Tuning a minibinder against eIF1

The starting design is a 63-residue helical minibinder that lays its acidic first helix across translation initiation factor eIF1. Every structure and binding outcome here comes from prediction rather than experiment.

The target's sequence is: MSTSIENLKSFDPFADTGDDDTQSTNYIHIRCQQRNGRKTITTVQGVPAEYDLKRILKTLKKDFGCNGHINKDEELGDILQLQGDQRGKVMEFLTSALQIDKKTIQVHGF

The starting binder's sequence is: SLLADIMDALDDFEDAGKSMFDDMDIFLDENGIEGEAQRALEDMERDFERMMRDLRRYFRNNL

Predicted structure:
């Protein structure tokens, strides 16, 4: 049970794309969370690895006029975090600029 | 309350720091700078995250 963390955590072959169909992750999740009843943040989870999330972040910070950064999560992957409630703007960017099918995008409340 | 105000300030500071590390990472990537500079940036980011955890623990435990 005790595992060598540096190698086993860096790859997880059990999350492969072949069990269910050809992909293990099907949806992009856009969430809004409120911190301390004062501030909101928007998180974007599940952006396909073929997209350059760092360049997307740079573009969104510029176009939305907000701050943001990428959180790394071992299970959920890289998660984009933006200042404020940017759910609508993110949805529009993903569908219009990146031409991602809106059926693969789920917008959640908090 | 004082604790809530401190936690808000720490959240803002951490967000700004992480945003700065991402801007630097993007800058390095766009200019093809790899190796030692990239590893130094990763180390700084890890140290920053550890510092933020320690600060939050300190204030939770002492306030």
């Amino acid at each position: 049970m005790s595992t060598s963390i540096e190698n086993l955590k860096s790859f997880d072959p059990f999350a492969d794309t072949g069990d269910d169909d050809t992909q293990s992750t099907n949806y992009i999740h856009i969430r809004c969370q409120q911190r301390n009843g004062r501030k909101t943040i928007t998180t974007v989870q599940g952006v396909p690895a073929e997209y350059d999330l760092k360049r997307i972040l740079k573009t969104l910070k510029k176009d939305f006029g907000c701050n943001g950064h990428i959180n790394k999560d071992e299970e959920l992957g890289d998660i984009l975090q933006l200042q404020g409630d940017q759910r609508g703007k993110v949805m529009e960017f993903l569908t219009s600029a990146l031409q991602i099918d809106k059926k693969t995008i789920q917008v959640h409340g908090f | 309350s004082l604790l809530a105000d401190i936690m808000d300030a720490l959240d803002d500071f951490e967000d700004a720091g992480k945003s700065m590390f991402d801007d630097m990472d993007i800058f390095l990537d766009e200019n093809g700078i790899e190796g030692e500079a990239q590893r130094a940036l990763e180390d700084m980011e890890r140290d920053f995250e550890r510092m933020m955890r320690d600060l939050r623990r300190y204030f939770r435990n002492n306030l």

The early turns of that helix face a basic target loop running from R35 to K39. The middle crosses the target strand around H69, and the far end meets a target helix bearing K54, K58 and K61. Each trial mutates the best design so far.

The binder's K18 rests against the target's H69 and hydrogen-bonds to its N71. What happens to binding if we go with K18->T? It is predicted to weaken, so K18 stays. The variant cannot be placed reliably on the target. A short, branched threonine may cover H69 poorly, and it is also less suited to a helix.

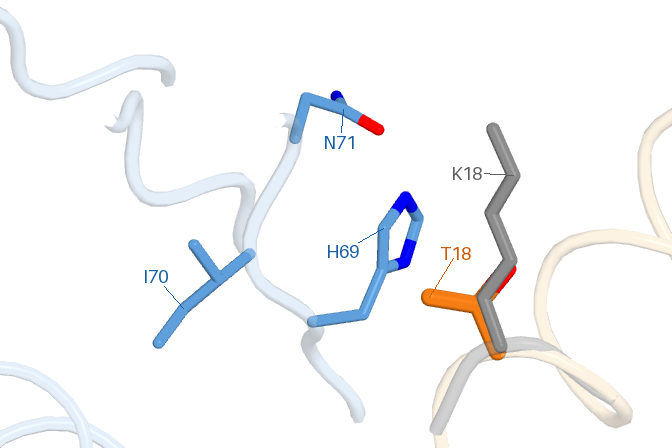
K18->T laid onto the earlier design's pose, with the old side chain gray, the new one orange and the target's H69, I70 and N71 blue. Throughout, dashed lines are the polar contacts of just the one model drawn; the description keeps to bonds found in a majority of the models.

The binder's A4 has no steady contact with the target. Is binding worse or better with A4->E? Better, by prediction, and the mutation is carried forward. E4 lies against the target's R38 and forms a salt bridge with it, while the binder's M7 and D8 gain contacts on the same loop and a few farther along the helix lapse. A polar side chain may suit the edge of this charged loop better than alanine.

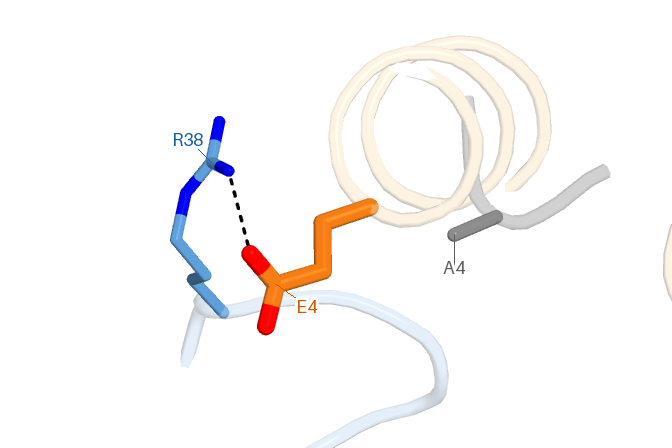
A4->E beside the target's R38.

The binder's E14 now forms a salt bridge with the target's R35. What would you predict for complex formation with E14->D? It is predicted to be strongly disfavored, and E14 stays. No dependable pose emerges, so the contacts cannot explain why shortening the side chain while keeping its charge costs so much.

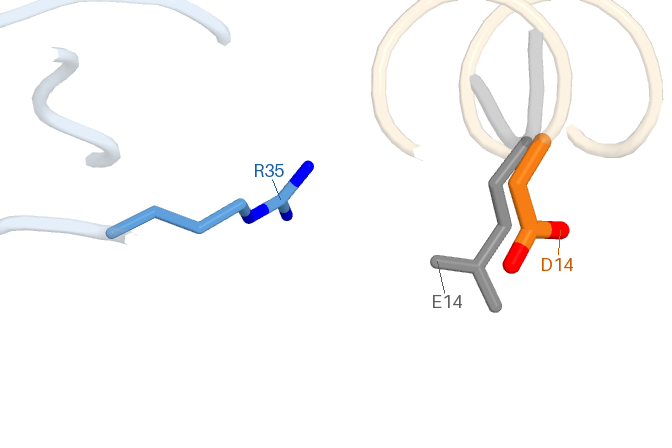
E14->D beside the target's R35.

The binder's S19 hydrogen-bonds to the target's K61. Would you keep the S19->N variant or drop it? Drop it, since predicted binding suffers. N19 still bonds to K61, but the binder's D15 loses a hydrogen bond to the target's Q83, and its D22 gains contact with the target's L57. The larger amide may nudge the helix out of position.

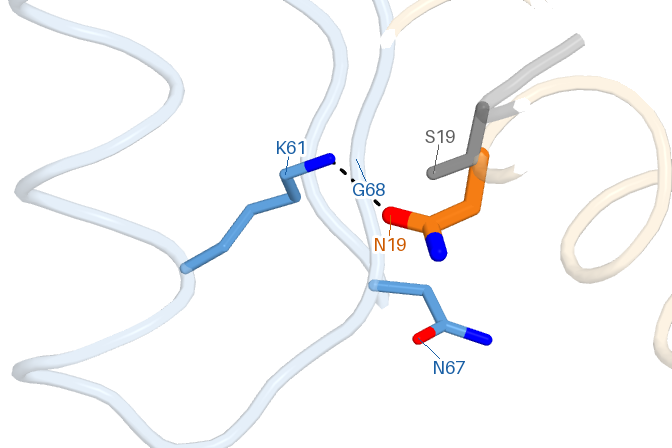
S19->N with the target's K61, N67 and G68.

The binder's D8 touches the target's G37 and K39 and holds its R38 through both a salt bridge and a hydrogen bond to the backbone. Gain, loss or no change from D8->V? A predicted loss, so D8 remains. The variant's placement is uncertain, but valine can make neither polar interaction, which is a plausible cause.

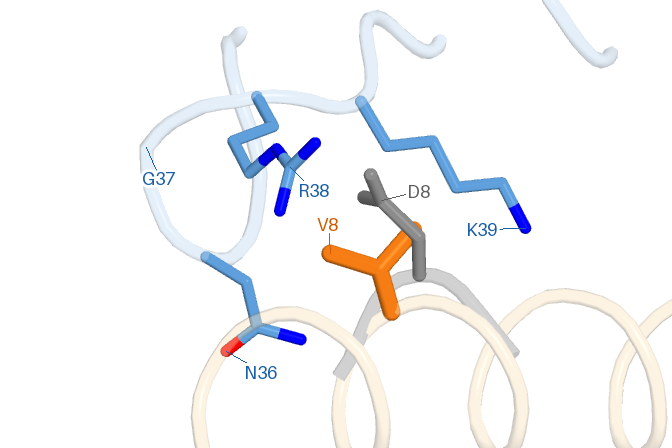
D8->V at the target loop from N36 to K39.

The binder's D12 pairs with the positive charge of the target's K39. How does D12->Q compare in affinity with the best design so far? Its computed affinity falls short, and it is set aside. Q12 touches K39 without a salt bridge, and the binder's E4, M7 and D8 each lose a contact with the loop. A short acid seems to seat this region better than a longer, neutral amide.

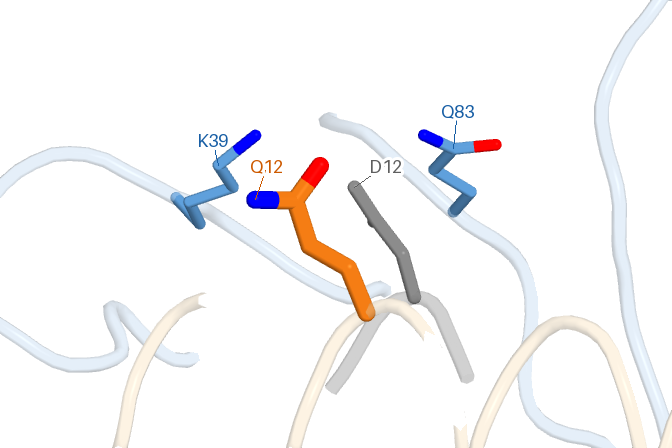
D12->Q with the target's K39 and Q83.

E45, on the binder's second helix, makes no lasting contact with the target. What happens to binding with E45->K? It is predicted to improve, and K45 joins E4 in the design. K45 makes no lasting contact either. On the first helix, D12 replaces D15 as the partner of the target's Q83, S19 gains contacts with the target's K61 and N67, and K18 lets go of the target's N71. The effect is presumably indirect, and the contacts do not reveal its cause.

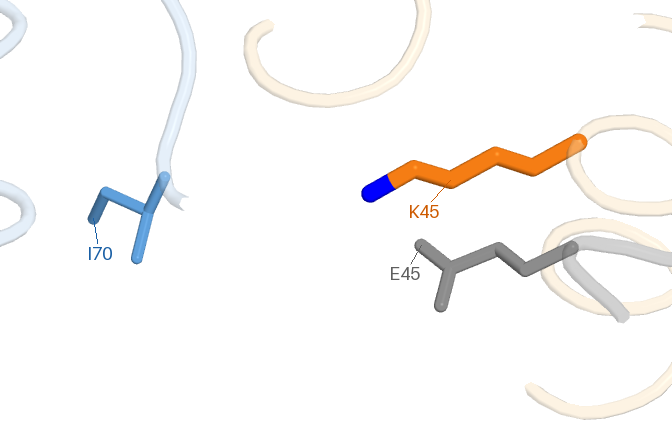
E45->K shown with the target's I70.

The binder's D8 now nestles against the target's R38 and K39, still holding R38 by both charge and backbone. Is binding worse or better with D8->Y? Far worse in the prediction, so the aspartate stays. Y8 touches only the target's N36, and the binder's E4 and M7 lose their hold on the loop. A bulky, uncharged ring probably cannot replace the carboxylate and unsettles its neighbors too.

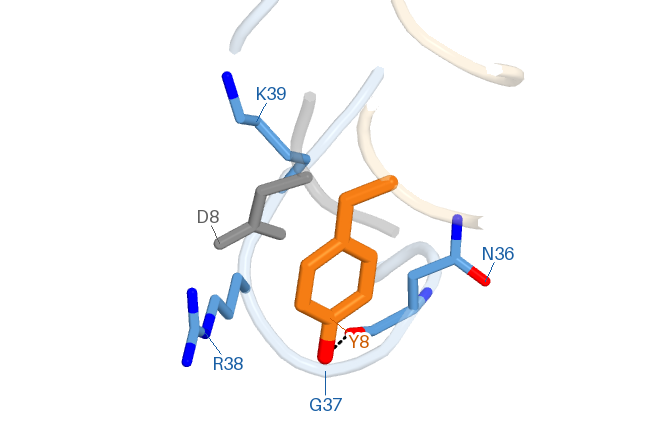
D8->Y with the target's N36, G37, R38 and K39.

The binder's E14 pairs with the target's R35, while its D22 touches the target's L57 and H69 and hydrogen-bonds to the backbone of I70. How would E14->D + D22->S affect complex formation? It is predicted to be favored, and both mutations are carried forward. D14 keeps the salt bridge, S22 touches only H69, and the binder's D25 loses its bridge to the target's K54. These sparser contacts do not explain the gain. E14->D alone fared badly earlier, but the design has since acquired K45 as well, so the serine cannot take sole credit.

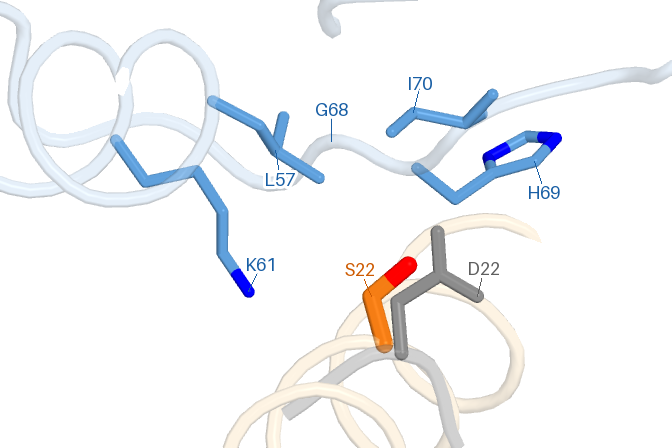
D22->S among the target's L57, K61, G68, H69 and I70.

The binder's A16 only grazes the target's N67. Would you keep A16->S or drop it? Either would do, as predicted binding hardly shifts, and the design retains alanine. S16 hydrogen-bonds to N67, and the binder's D12 and D25 add contacts. The new bond may merely repay the cost of taking those polar groups away from water.

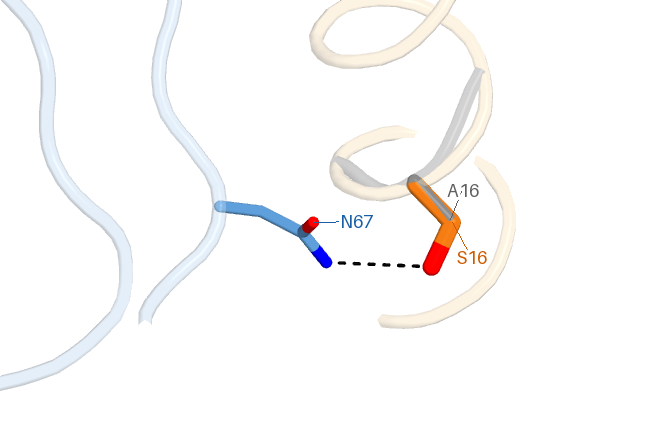
A16->S beside the target's N67.

The binder's E4 lies along the target's R38 in a salt bridge. Gain, loss or no change from E4->D? Essentially no change is predicted, and E4 stays. The shorter D4 just brushes the target's G37 and R38, which suggests that this salt bridge is dispensable in the present design.

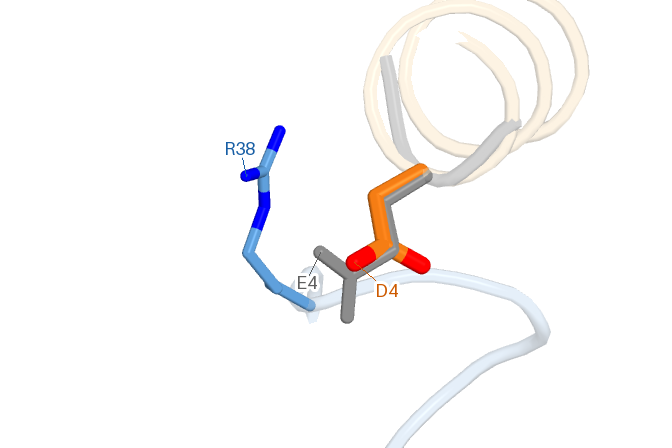
E4->D beside the target's R38.

The binder's S22 touches the target's H69, and its E30 pairs with the target's K58. How does S22->E + E30->D compare with the best design so far? It matches it closely in predicted affinity, and neither mutation is adopted. E22 reaches the target's L57, H69 and I70 and bonds to the I70 backbone, while the binder's D30 and I26 both lose touch with K58. A gain and a loss may cancel, or both changes may matter little.

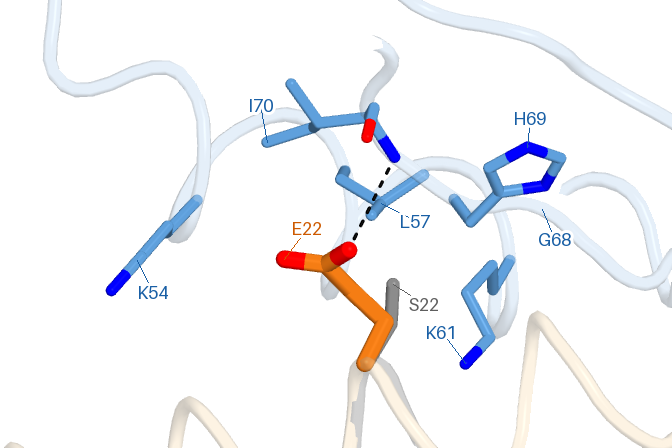
S22->E with nearby target residues, including L57, H69 and I70.

The binder's E4 and D12 form salt bridges with the target's R38 and K39, respectively. What happens if we go with E4->Q + D12->E? Predicted binding gets much weaker, and the pair is discarded. Q4 has no stable contact, while E12 keeps the bridge to K39 and leans against it. The lost charge, the longer acid or both could be responsible, and this trial alone cannot separate them.

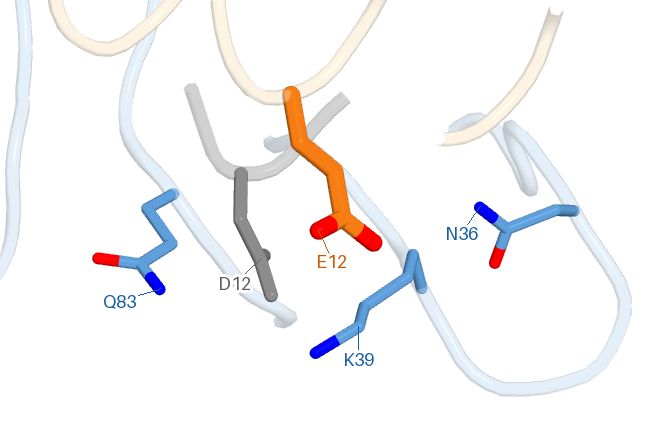
D12->E with the target's N36, K39 and Q83.

The binder's D11 forms a salt bridge with the target's R35 and hydrogen-bonds to its N36 side chain and to the backbone of N36 and G37. Is binding worse or better with D11->Y? Much worse, as modelled, so D11 remains. Y11 still lies against R35 and N36, and its backbone bonds to R35, but the aspartate's polar network is gone, along with the bridge from the binder's D14. The loop appears to need a compact carboxylate to gather around.

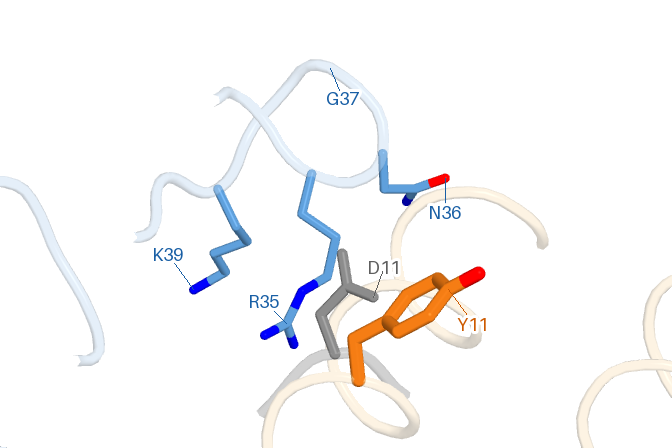
D11->Y with the target's R35, N36, G37 and K39.

The binder's D8 grips the target's R38 and touches its K39, while R56 on the binder's second helix sits near the like charge of the target's R35. What would you predict for complex formation with D8->W + R56->L? It is predicted to be strongly disfavored, and neither is kept. L56 removes the like-charge pairing. W8 touches the target's N36 and R38 and bonds to the N36 backbone, but binder positions 4, 5 and 8 all lose their salt bridges to R38. Given the valine and tyrosine results, losing D8 is the likelier cause, though R56->L is untested alone.

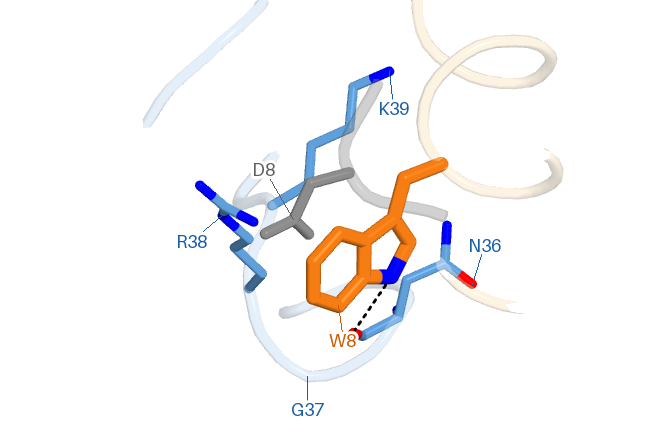
D8->W at the target loop from N36 to K39.

The binder's E4 still rests on the target's R38 and pairs with its charge. Would you keep or drop E4->Q on its own? Either way, predicted binding is about the same, and E4 stays. Q4 touches R38 without a salt bridge, so charge here again seems optional. This points to D12->E, alone or in combination, as the source of the earlier pair's large loss.

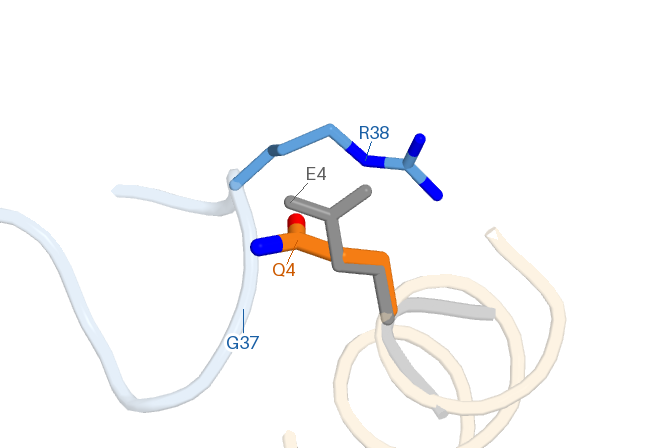
E4->Q with the target's G37 and R38.

The binder's D15 makes a salt bridge with the target's R35. Gain, loss or no change from D15->N? A large predicted loss, so D15 is retained. N15 bonds to the target's Q83 instead, and the binder's D12 takes up R35, while its E4 and D5 lose their bridges to the target's R38. Asparagine is nearly the same size as aspartate, so the charge probably keeps the helix aligned with the loop.

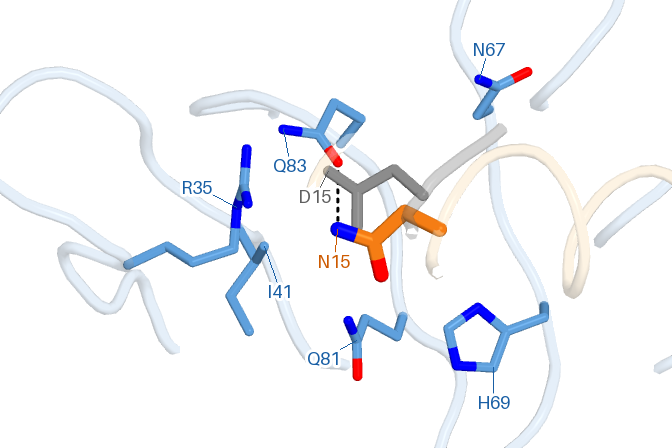
D15->N with surrounding target residues, including R35, H69 and Q83.

The binder's A9 has no regular partner on the target, and its K18 lies against the target's H69. How does A9->R + K18->L compare with the best design so far? The two are close in expected affinity, and the design is left as it is. R9 finds no partner either, and L18 keeps the H69 contact. That contact may depend more on a stretch of hydrocarbon than on lysine's charge.

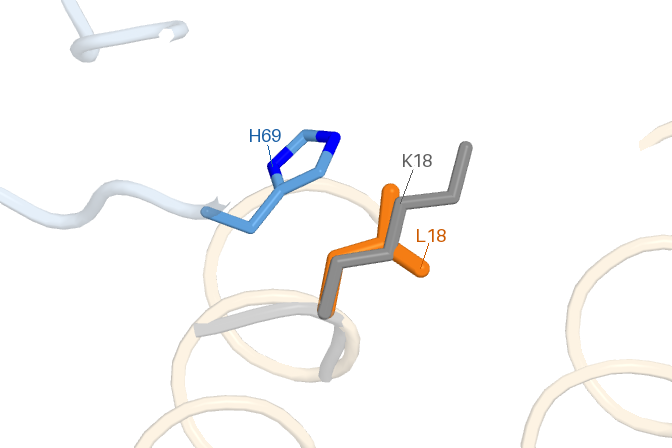
K18->L beside the target's H69.

The binder's D5 forms a salt bridge with the target's R38. What happens to binding with D5->K? It is predicted to weaken sharply, and D5 stays. K5 makes no steady contact, and the binder's E4, M7 and D8 each lose an interaction with the loop. A positive charge in this acidic cluster probably repels R38.

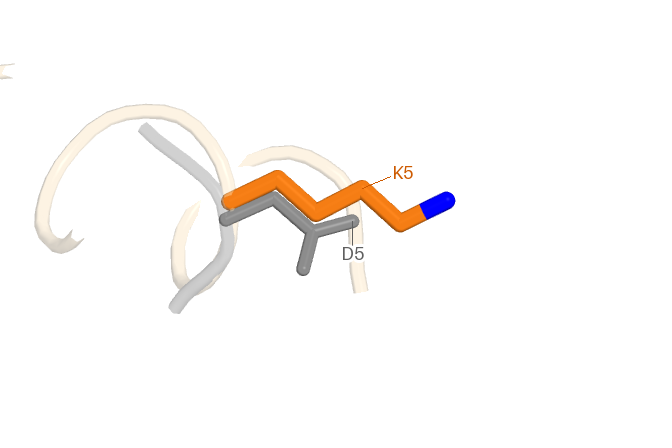
D5->K, with the old binder laid onto the new pose and no target residue close enough to draw.

The best design overall carries A4->E + E14->D + D22->S + E45->K. It is predicted to bind far better than the starting design, and its interface is modelled with confidence.

Its sequence is: SLLEDIMDALDDFDDAGKSMFSDMDIFLDENGIEGEAQRALEDMKRDFERMMRDLRRYFRNNL

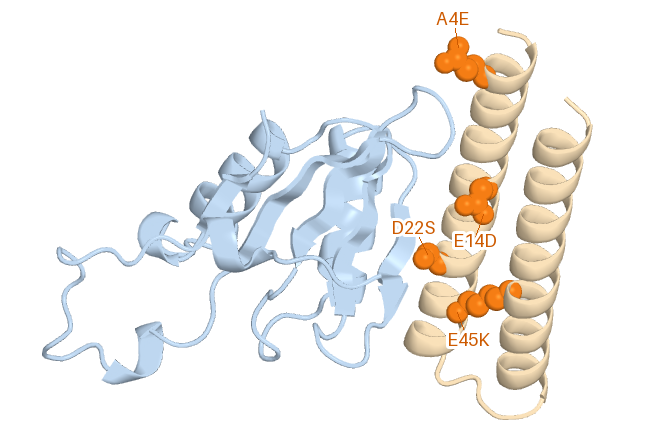
The final complex, with the target pale blue, the binder pale orange and the side chains that differ from the start as orange spheres.

Above all, the predictions favor a row of short acids facing the target's basic loop. The binder's D5 and D8 hold the target's R38, its D11 and D15 hold the target's R35, and its D12 meets the target's K39. D8 and D11 also bond to the loop's backbone. Aspartate is the favored choice at each of these positions, and even glutamate looks risky at position 12.

The rest of the binder allows more choice. Position 4 accepts glutamate, aspartate or glutamine, and position 16 alanine or serine. Against the target's H69, position 18 suits lysine and apparently leucine, while position 19 prefers serine to asparagine beside the target's K61. The binder's D23, I26 and E30 meet the target's lysine-rich helix, though none is tested alone. D14 and S22 are favored together, and K45 helps without a steady contact of its own.

The predictions argue against neutralizing or reversing the central acids, replacing them with hydrophobic or aromatic side chains, or putting threonine at binder position 18. They favor preserving the grip on the target's loop over simply adding contacts elsewhere.